Substitutions in a nanobody directed at a putative xanthine dehydrogenase subunit A

The target is putative xanthine dehydrogenase subunit A from Bacillota, possibly a single domain of it: MDDRMVQAVYDVQQSGAQAALVSIIATRGSTPRKAGAQMLVYRDGRVIGTIGGGCAEAEVRVQALTALDDNRCFTYRVLMTGETAANEGMACGGMMEVFVQVV

The starting nanobody, numbered sequentially along the chain, is: EVQLVESGGGLVQPGRSLTLSCAASGFTLSDKVMGWYRQAPGKQRELVAAIAGDVKLYADSVKGRFTISRDNAKNSIYLQMNSLRPEDTALYYCARISGGGTFTGATVWGQGTQVTVSS

Predicted complex (target, then binder):
């Protein structure tokens, strides 16, 4: 967790604001980020940090908002979308597991 | 009984617009996280857009072209799809999203409405 993330989480806890912290806990295959990468998602949809962008990040941001609504922590597995490229000789994708927690 | 019913799909030419509708019954959608997913042949189902309270989220591939909205009086959500492209061709699903466990996160699905973009 970098210094900006530590400060942001602290500020949420002190202010009574609502935010969810998303942490990559496992990856498989090609992913833009590795375990330990984090993203803080606020109730209003603002984000600090990233877990790799793209449609996988959009899905996880939605999951973070559900965590705030339900006041739950959970793990979530997401596919990094990409072309399965056997005919093209490329692999574009992977899977990551994230932990979503209300802070 | 909880149901989601999509409508508004069809065959359109590239560059045209469609509006998808999703009516919910058996629950009030205004306090739920709702979304649109799509699944093209041979591909995984993917999130297109979601609405949670006043927050709207979009997949990068549709930002600036698609708009999600909600009408609480009609207990419905909508997807306005502008500047449609052939790669938008898919079966579009309305969903109630809840957290945890699954690759899609949805707990209630509609039957889907087909959108085909072809010249």
């Amino acid at each position: 967790m970098d210094d900006r993330m530590v400060q942001a989480v602290y500020d949420v806890q002190q202010s009574g604001a609502q935010a969810a912290l998303v942490s990559i806990i496992a990856t498989r295959g090609s992913t833009p980020r590795k375990a330990g990468a984090q993203m803080l998602v606020y109730r209003d949809g603002r984000v600090i940090g990233t877990i790799g962008g793209g449609c996988a990040e959009a899905e996880v941001r939605v999951q973070a908002l559900t965590a705030l609504d339900d006041n739950r922590c959970f793990t979530y597995r997401v596919l990094m979308t990409g072309e399965t490229a056997a005919n093209e000789g490329m692999a574009c994708g992977g899977m990551m597991e994230v932990f979503v927690q209300v802070v | 009984e909880v149901q989601l019913v999509e409508s508004g799909g069809g065959l359109v030419q590239p560059g045209r617009s469609l509006t998808l509708s999703c009516a919910a019954s058996g629950f009030t959608l205004s306090d739920k996280v709702m979304g649109w997913y799509r699944q093209a042949p041979g591909k995984q189902r993917e999130l297109v857009a979601a609405i949670a309270g006043d927050v709207k989220l979009y997949a990068d591939s549709v930002k600036g072209r698609f708009t999600i909205s909600r009408d609480n009086a009609k207990n419905s959500i909508y997807l306005q799809m502008n500047s449609l492209r052939p790669e938008d061709t898919a079966l579009y699903y309305c969903a109630r999203i809840s957290g945890g466990g699954t690759f899609t996160g949805a707990t209630v699905w509609g039957q889907g409405t087909q959108v085909t973009v072809s010249s």

All structures and binding outcomes described here come from computation rather than measurement.

In round 1, changing Gly100 to Phe in CDR3 will likely preserve engagement with the target. The glycine backbone hydrogen-bonds to target Gln63, whereas the phenylalanine rests against target Asp70 and Arg72 in a shifted pose. New packing may offset lost hydrogen bonding. The starting design remains the incumbent, the best so far.

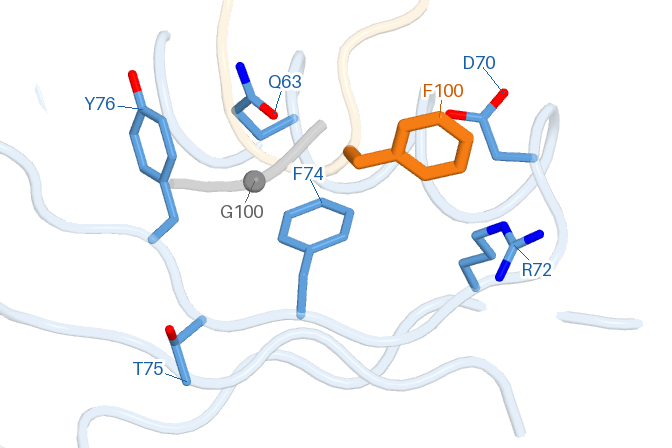
Gly100 to Phe near target Gln63, Asp70 and Arg72, with the old residue gray, the new one orange and target residues blue. These views use one predicted model apiece and draw its polar contacts as dashes; some don't hold up in repeat predictions, and the text doesn't count them.

Round 2 combines Asp31 to Asn in CDR1 with Gly53 to Val in CDR2, and in predicted binding the pair improves on the incumbent. Neither original residue makes a steady contact. With the pose shifted, Asn31 grazes target Arg43 and Asp69, Val53 packs against target Asp44, and binder Asp54 gains a salt bridge to target Arg61. Added packing or less negative charge near target Asp69 could contribute, but the effects are not separated. Both substitutions are carried forward.

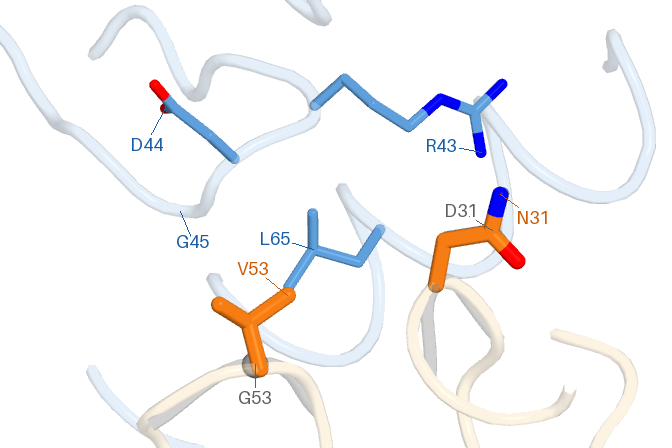
Asp31 to Asn and Gly53 to Val near target Arg43 and Asp44, with the old binder laid onto the new pose.

In round 3, Val33 to Gln is predicted to weaken binding. This CDR1 valine lies against Leu65 and Thr66 of the target helix, and its backbone hydrogen-bonds to target Asp69. The variant cannot be placed reliably, but a longer, polar side chain plausibly suits this patch less well.

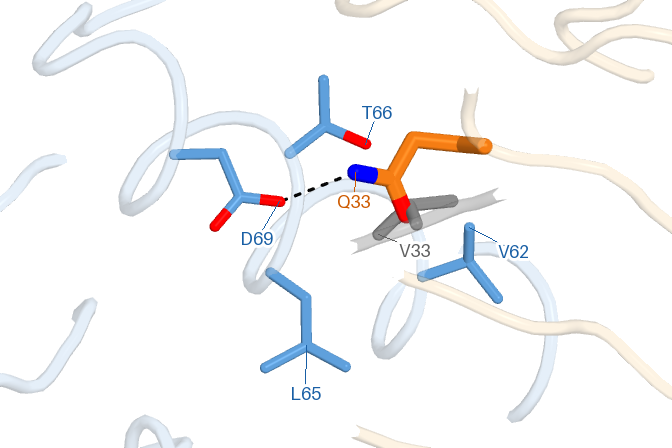
Val33 to Gln near target Leu65, Thr66 and Asp69.

In round 4, the joint CDR2 change of Ala52 to Gly and Asp54 to Asn hurts modelled binding. Ala52 lightly touches target Val62 and Leu65, and Asp54 pairs with target Arg61. A methyl group and a charge disappear together, and no dependable pose shows which matters.

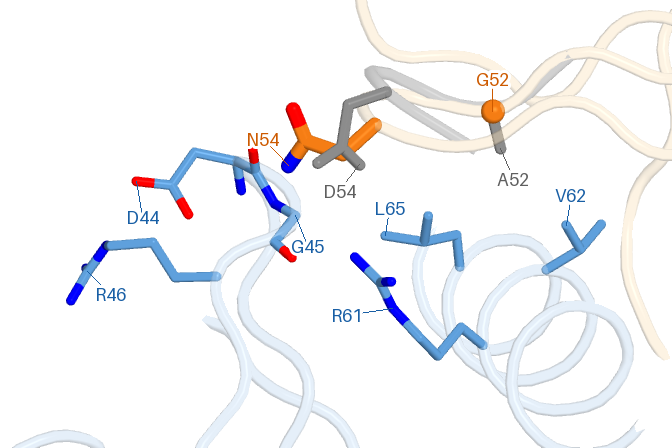
Ala52 to Gly and Asp54 to Asn, laid onto the earlier pose near target Arg61, Val62 and Leu65.

Round 5 changes Ile97 to Phe and Ser98 to Thr in CDR3, and as a result predicted affinity decreases. Position 97 exchanges a glancing contact with target Thr66 for packing against target Val62, while position 98 loses its hydrogen bond to target Asp70. Binder Val33 and Phe103 also lose packing on the helix, suggesting that the pair disturbs neighboring contacts.

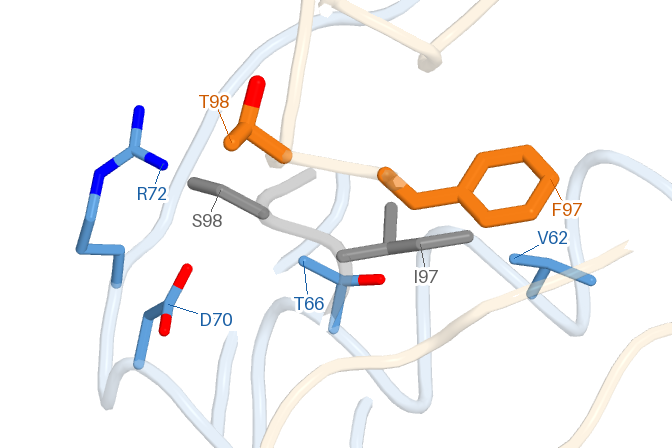
Ile97 to Phe and Ser98 to Thr near target Val62, Thr66 and Asp70.

With Ser98 to Thr alone, in round 6, the nanobody is expected to bind much like the incumbent. Threonine retains a hydroxyl and the hydrogen bond to target Asp70, and also bonds to target Arg72. This implicates Phe97, alone or in combination, in the previous loss. The incumbent keeps Ser98.

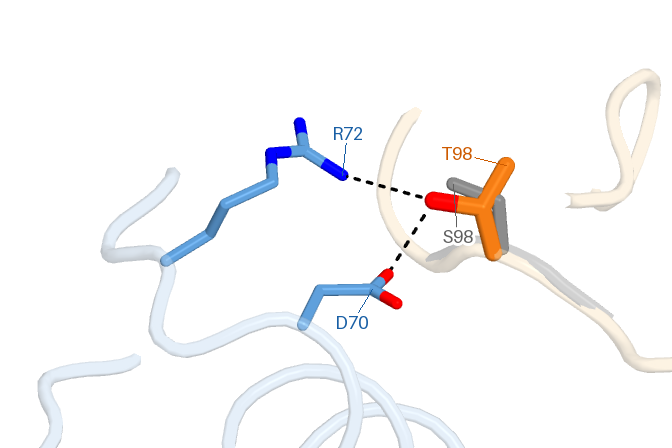
Ser98 to Thr beside target Asp70 and Arg72.

In round 7, changing Ala52 to Tyr will likely impair engagement. The alanine only brushes target Val62 and Leu65, but the remaining space may be too small for an aromatic ring. No trustworthy pose is available to confirm this.

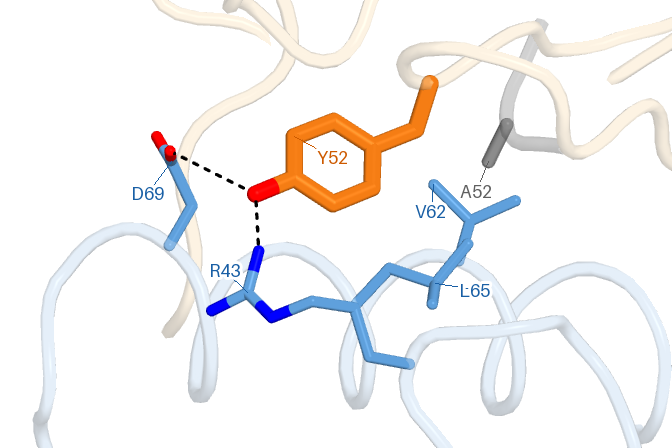
Ala52 to Tyr near target Val62 and Leu65.

In round 8, Gly99 to Thr in CDR3 is a step backward in computed binding. The glycine backbone hydrogen-bonds to target Arg72, whereas threonine bonds to target Thr66 and Asp70 and touches target Phe74. However, the pose shifts, breaking the salt bridge of binder Asp54 and moving binder Val55 off target Ala58 and Val62. The local gains appear to come at the expense of CDR2.

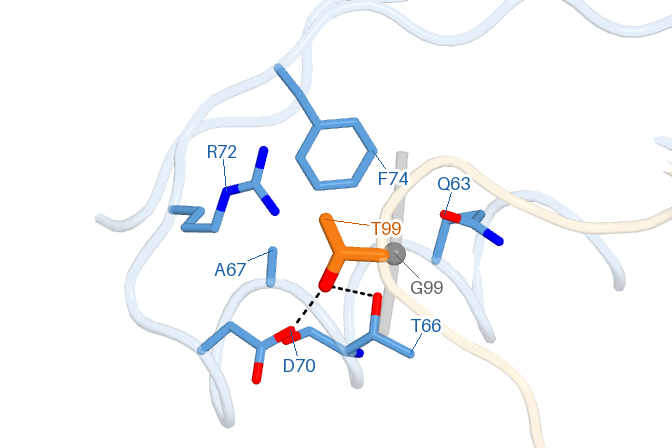
Gly99 to Thr near target Thr66, Asp70, Arg72 and Phe74.

In round 9, Val33 to Trp greatly weakens predicted binding. The variant has no reliable pose, and the indole is probably too bulky for the valine's place against target Leu65 and Thr66. Together with the glutamine result, this suggests a preference for a compact nonpolar residue.

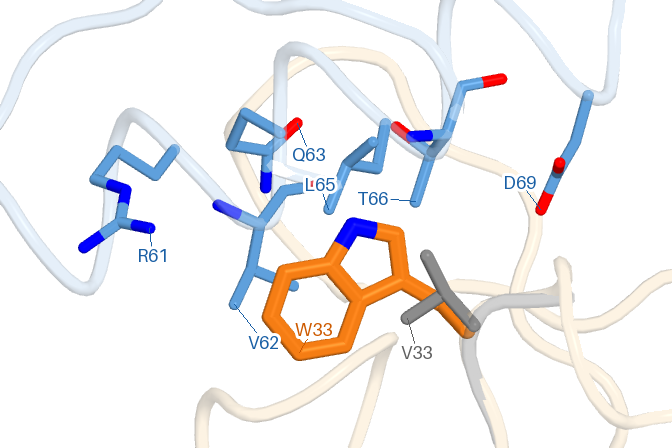
Val33 to Trp, laid onto the earlier pose near target Leu65, Thr66 and Asp69.

In round 10, the combined change of Lys32 to Tyr in CDR1 and Gly101 to Val in CDR3 severely hurts modelled binding. Lys32 lightly contacts target Asp69, and Gly101 skims target Gln63 and Tyr76. These slight contacts do not explain the loss, and the variant's placement is uncertain. Lost charge attraction or restricted loop geometry could be responsible.

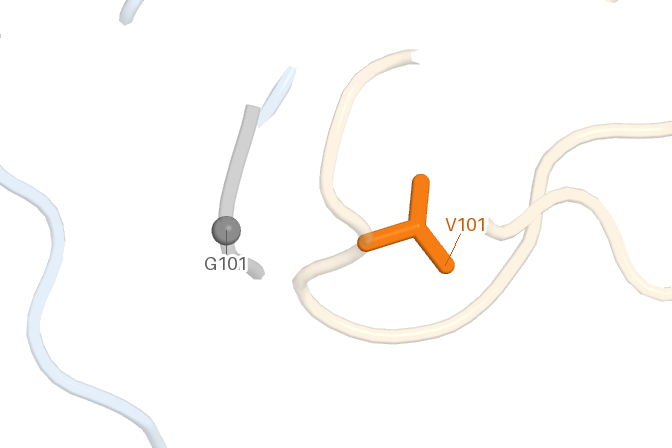
Gly101 to Val, laid onto the earlier pose, with no target residue close enough to draw.

Round 11 changes Val55 to Phe and Gly101 to Tyr, and predicted affinity falls sharply as a result. Val55, in CDR2, sits against target Ala58, Arg61 and Val62, where a ring may not fit. No convincing pose emerges. Both variants that replace Gly101 fare badly, although neither isolates that position.

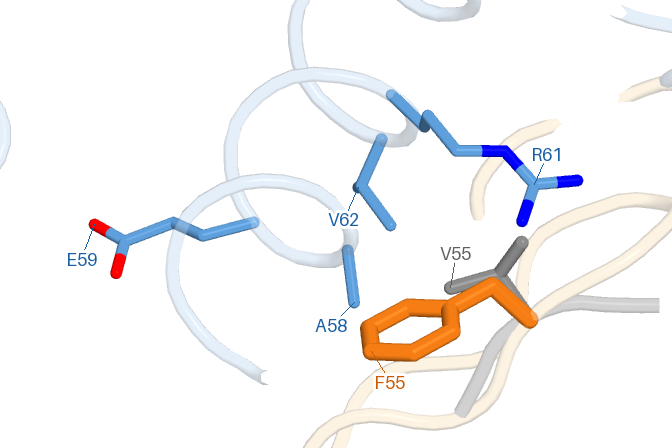
Val55 to Phe, laid onto the earlier pose near target Ala58, Arg61 and Val62.

With Val53 to Asp and Gly100 to Glu, in round 12, the nanobody is expected to bind far more loosely. Val53 packs against target Asp44, and the Gly100 backbone bonds to target Gln63. Repulsion between Asp53 and target Asp44 is plausible, but the pose is unresolved and the glutamate may also contribute.

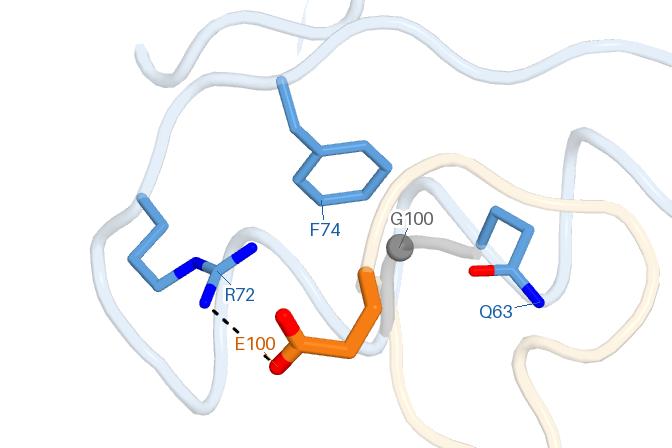
Gly100 to Glu near target Gln63, Arg72 and Phe74.

In round 13, changing Thr102 to Ser in CDR3 will likely enhance engagement. Threonine has no steady contact, while serine just reaches target Tyr76. Binder Lys32 now packs against target Asp69, and the Gly99 backbone gains a hydrogen bond to target Asp70. Removing the methyl branch may let the loop settle more favorably. This variant becomes the incumbent.

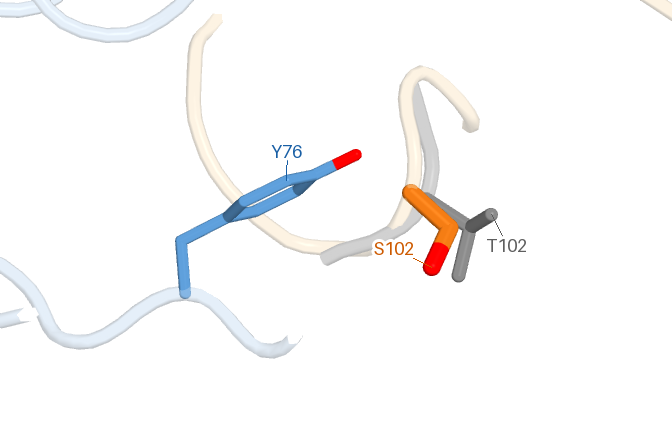
Thr102 to Ser beside target Tyr76.

In round 14, Asp54 to Asn with Ser98 to Val is a large step backward in predicted binding. Asn54 loses the salt bridge to target Arg61 without a replacement, and Val98, lacking a hydroxyl, loses the hydrogen bond to target Asp70. The pose shifts, and CDR1 gives up backbone bonds to target Arg43 and Asp69. Either substitution, or both, could be responsible.

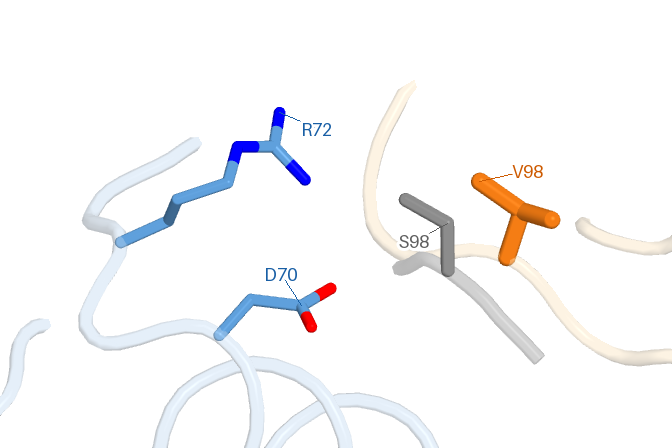
Ser98 to Val near target Asp70 and Arg72.

In round 15, Asp54 to Gly improves modelled binding. A backbone hydrogen bond to target Arg61 replaces the salt bridge, and neighboring Val53 gains packing against target Gly45. Binder Asn31 trades its backbone bond to target Arg43 for packing, while binder Lys32 comes near that like-charged arginine. The salt bridge thus appears dispensable, perhaps because glycine permits a better-fitting CDR2 turn. The substitution is carried forward.

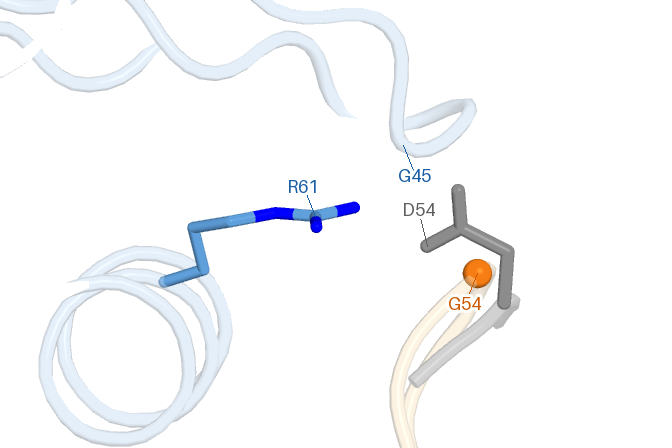
Asp54 to Gly near target Gly45 and Arg61.

In round 16, the Val53 to Tyr change greatly hurts computed binding. Valine packs against target Asp44 and Gly45, whereas tyrosine lies on target Arg43 and Asp44. Binder Asn31 loses its packing on target Arg43, and binder Val55 leaves target Ala58, suggesting that the ring displaces useful contacts.

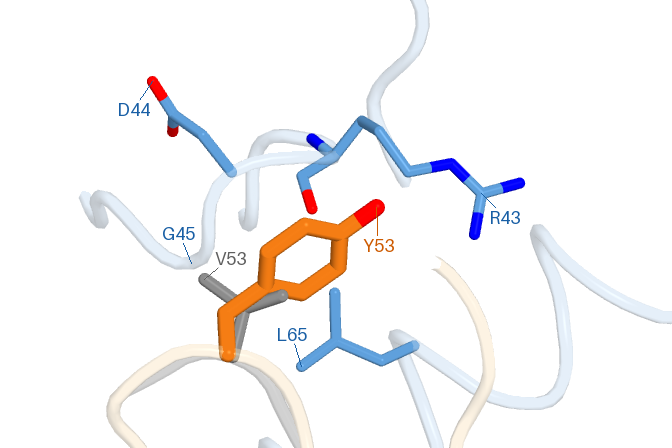
Val53 to Tyr near target Arg43, Asp44 and Gly45.

The best design overall comes from round 15 and carries Asp31 to Asn, Gly53 to Val, Asp54 to Gly and Thr102 to Ser. It is predicted to bind far better than the start, with a confidently modelled interface. Its sequence is: EVQLVESGGGLVQPGRSLTLSCAASGFTLSNKVMGWYRQAPGKQRELVAAIAVGVKLYADSVKGRFTISRDNAKNSIYLQMNSLRPEDTALYYCARISGGGSFTGATVWGQGTQVTVSS

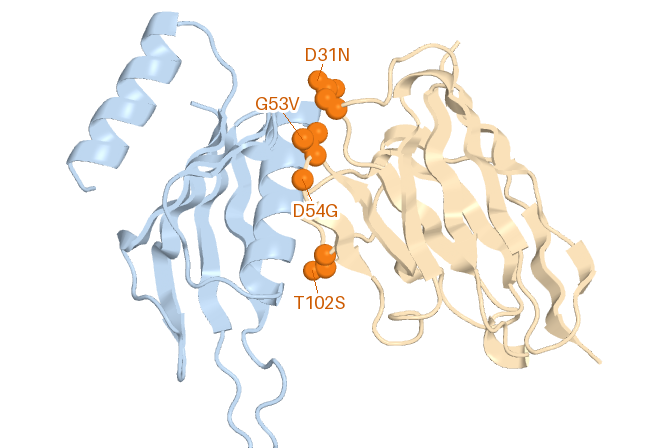
The final complex, with the target pale blue, the binder pale orange and side chains that differ from the start as orange spheres.

The predictions favor a binder that covers the target helix from Ala58 to Thr66 with nonpolar side chains, here Val33, Val55, Leu57 and Phe103. In CDR2 they favor a compact Val53 against target Asp44 and Gly45, followed by a glycine whose backbone reaches target Arg61. In CDR1, Asn31 and Lys32 rest against target Arg43 and Asp69. In CDR3, serine or threonine at position 98 can bond to target Asp70, the backbones of Gly99 and Gly100 engage target Arg72 and Gln63, and serine is preferred to threonine at position 102.

The main thing to avoid is added bulk at binder positions 33, 52 and 99, or an aromatic ring at 53, although position 100 tolerates phenylalanine. Larger residues at 55, 97 and 101, tyrosine at 32, valine at 98, asparagine at 54, glycine at 52 and acidic residues at 53 and 100 are also suspect, but that evidence comes only from paired substitutions.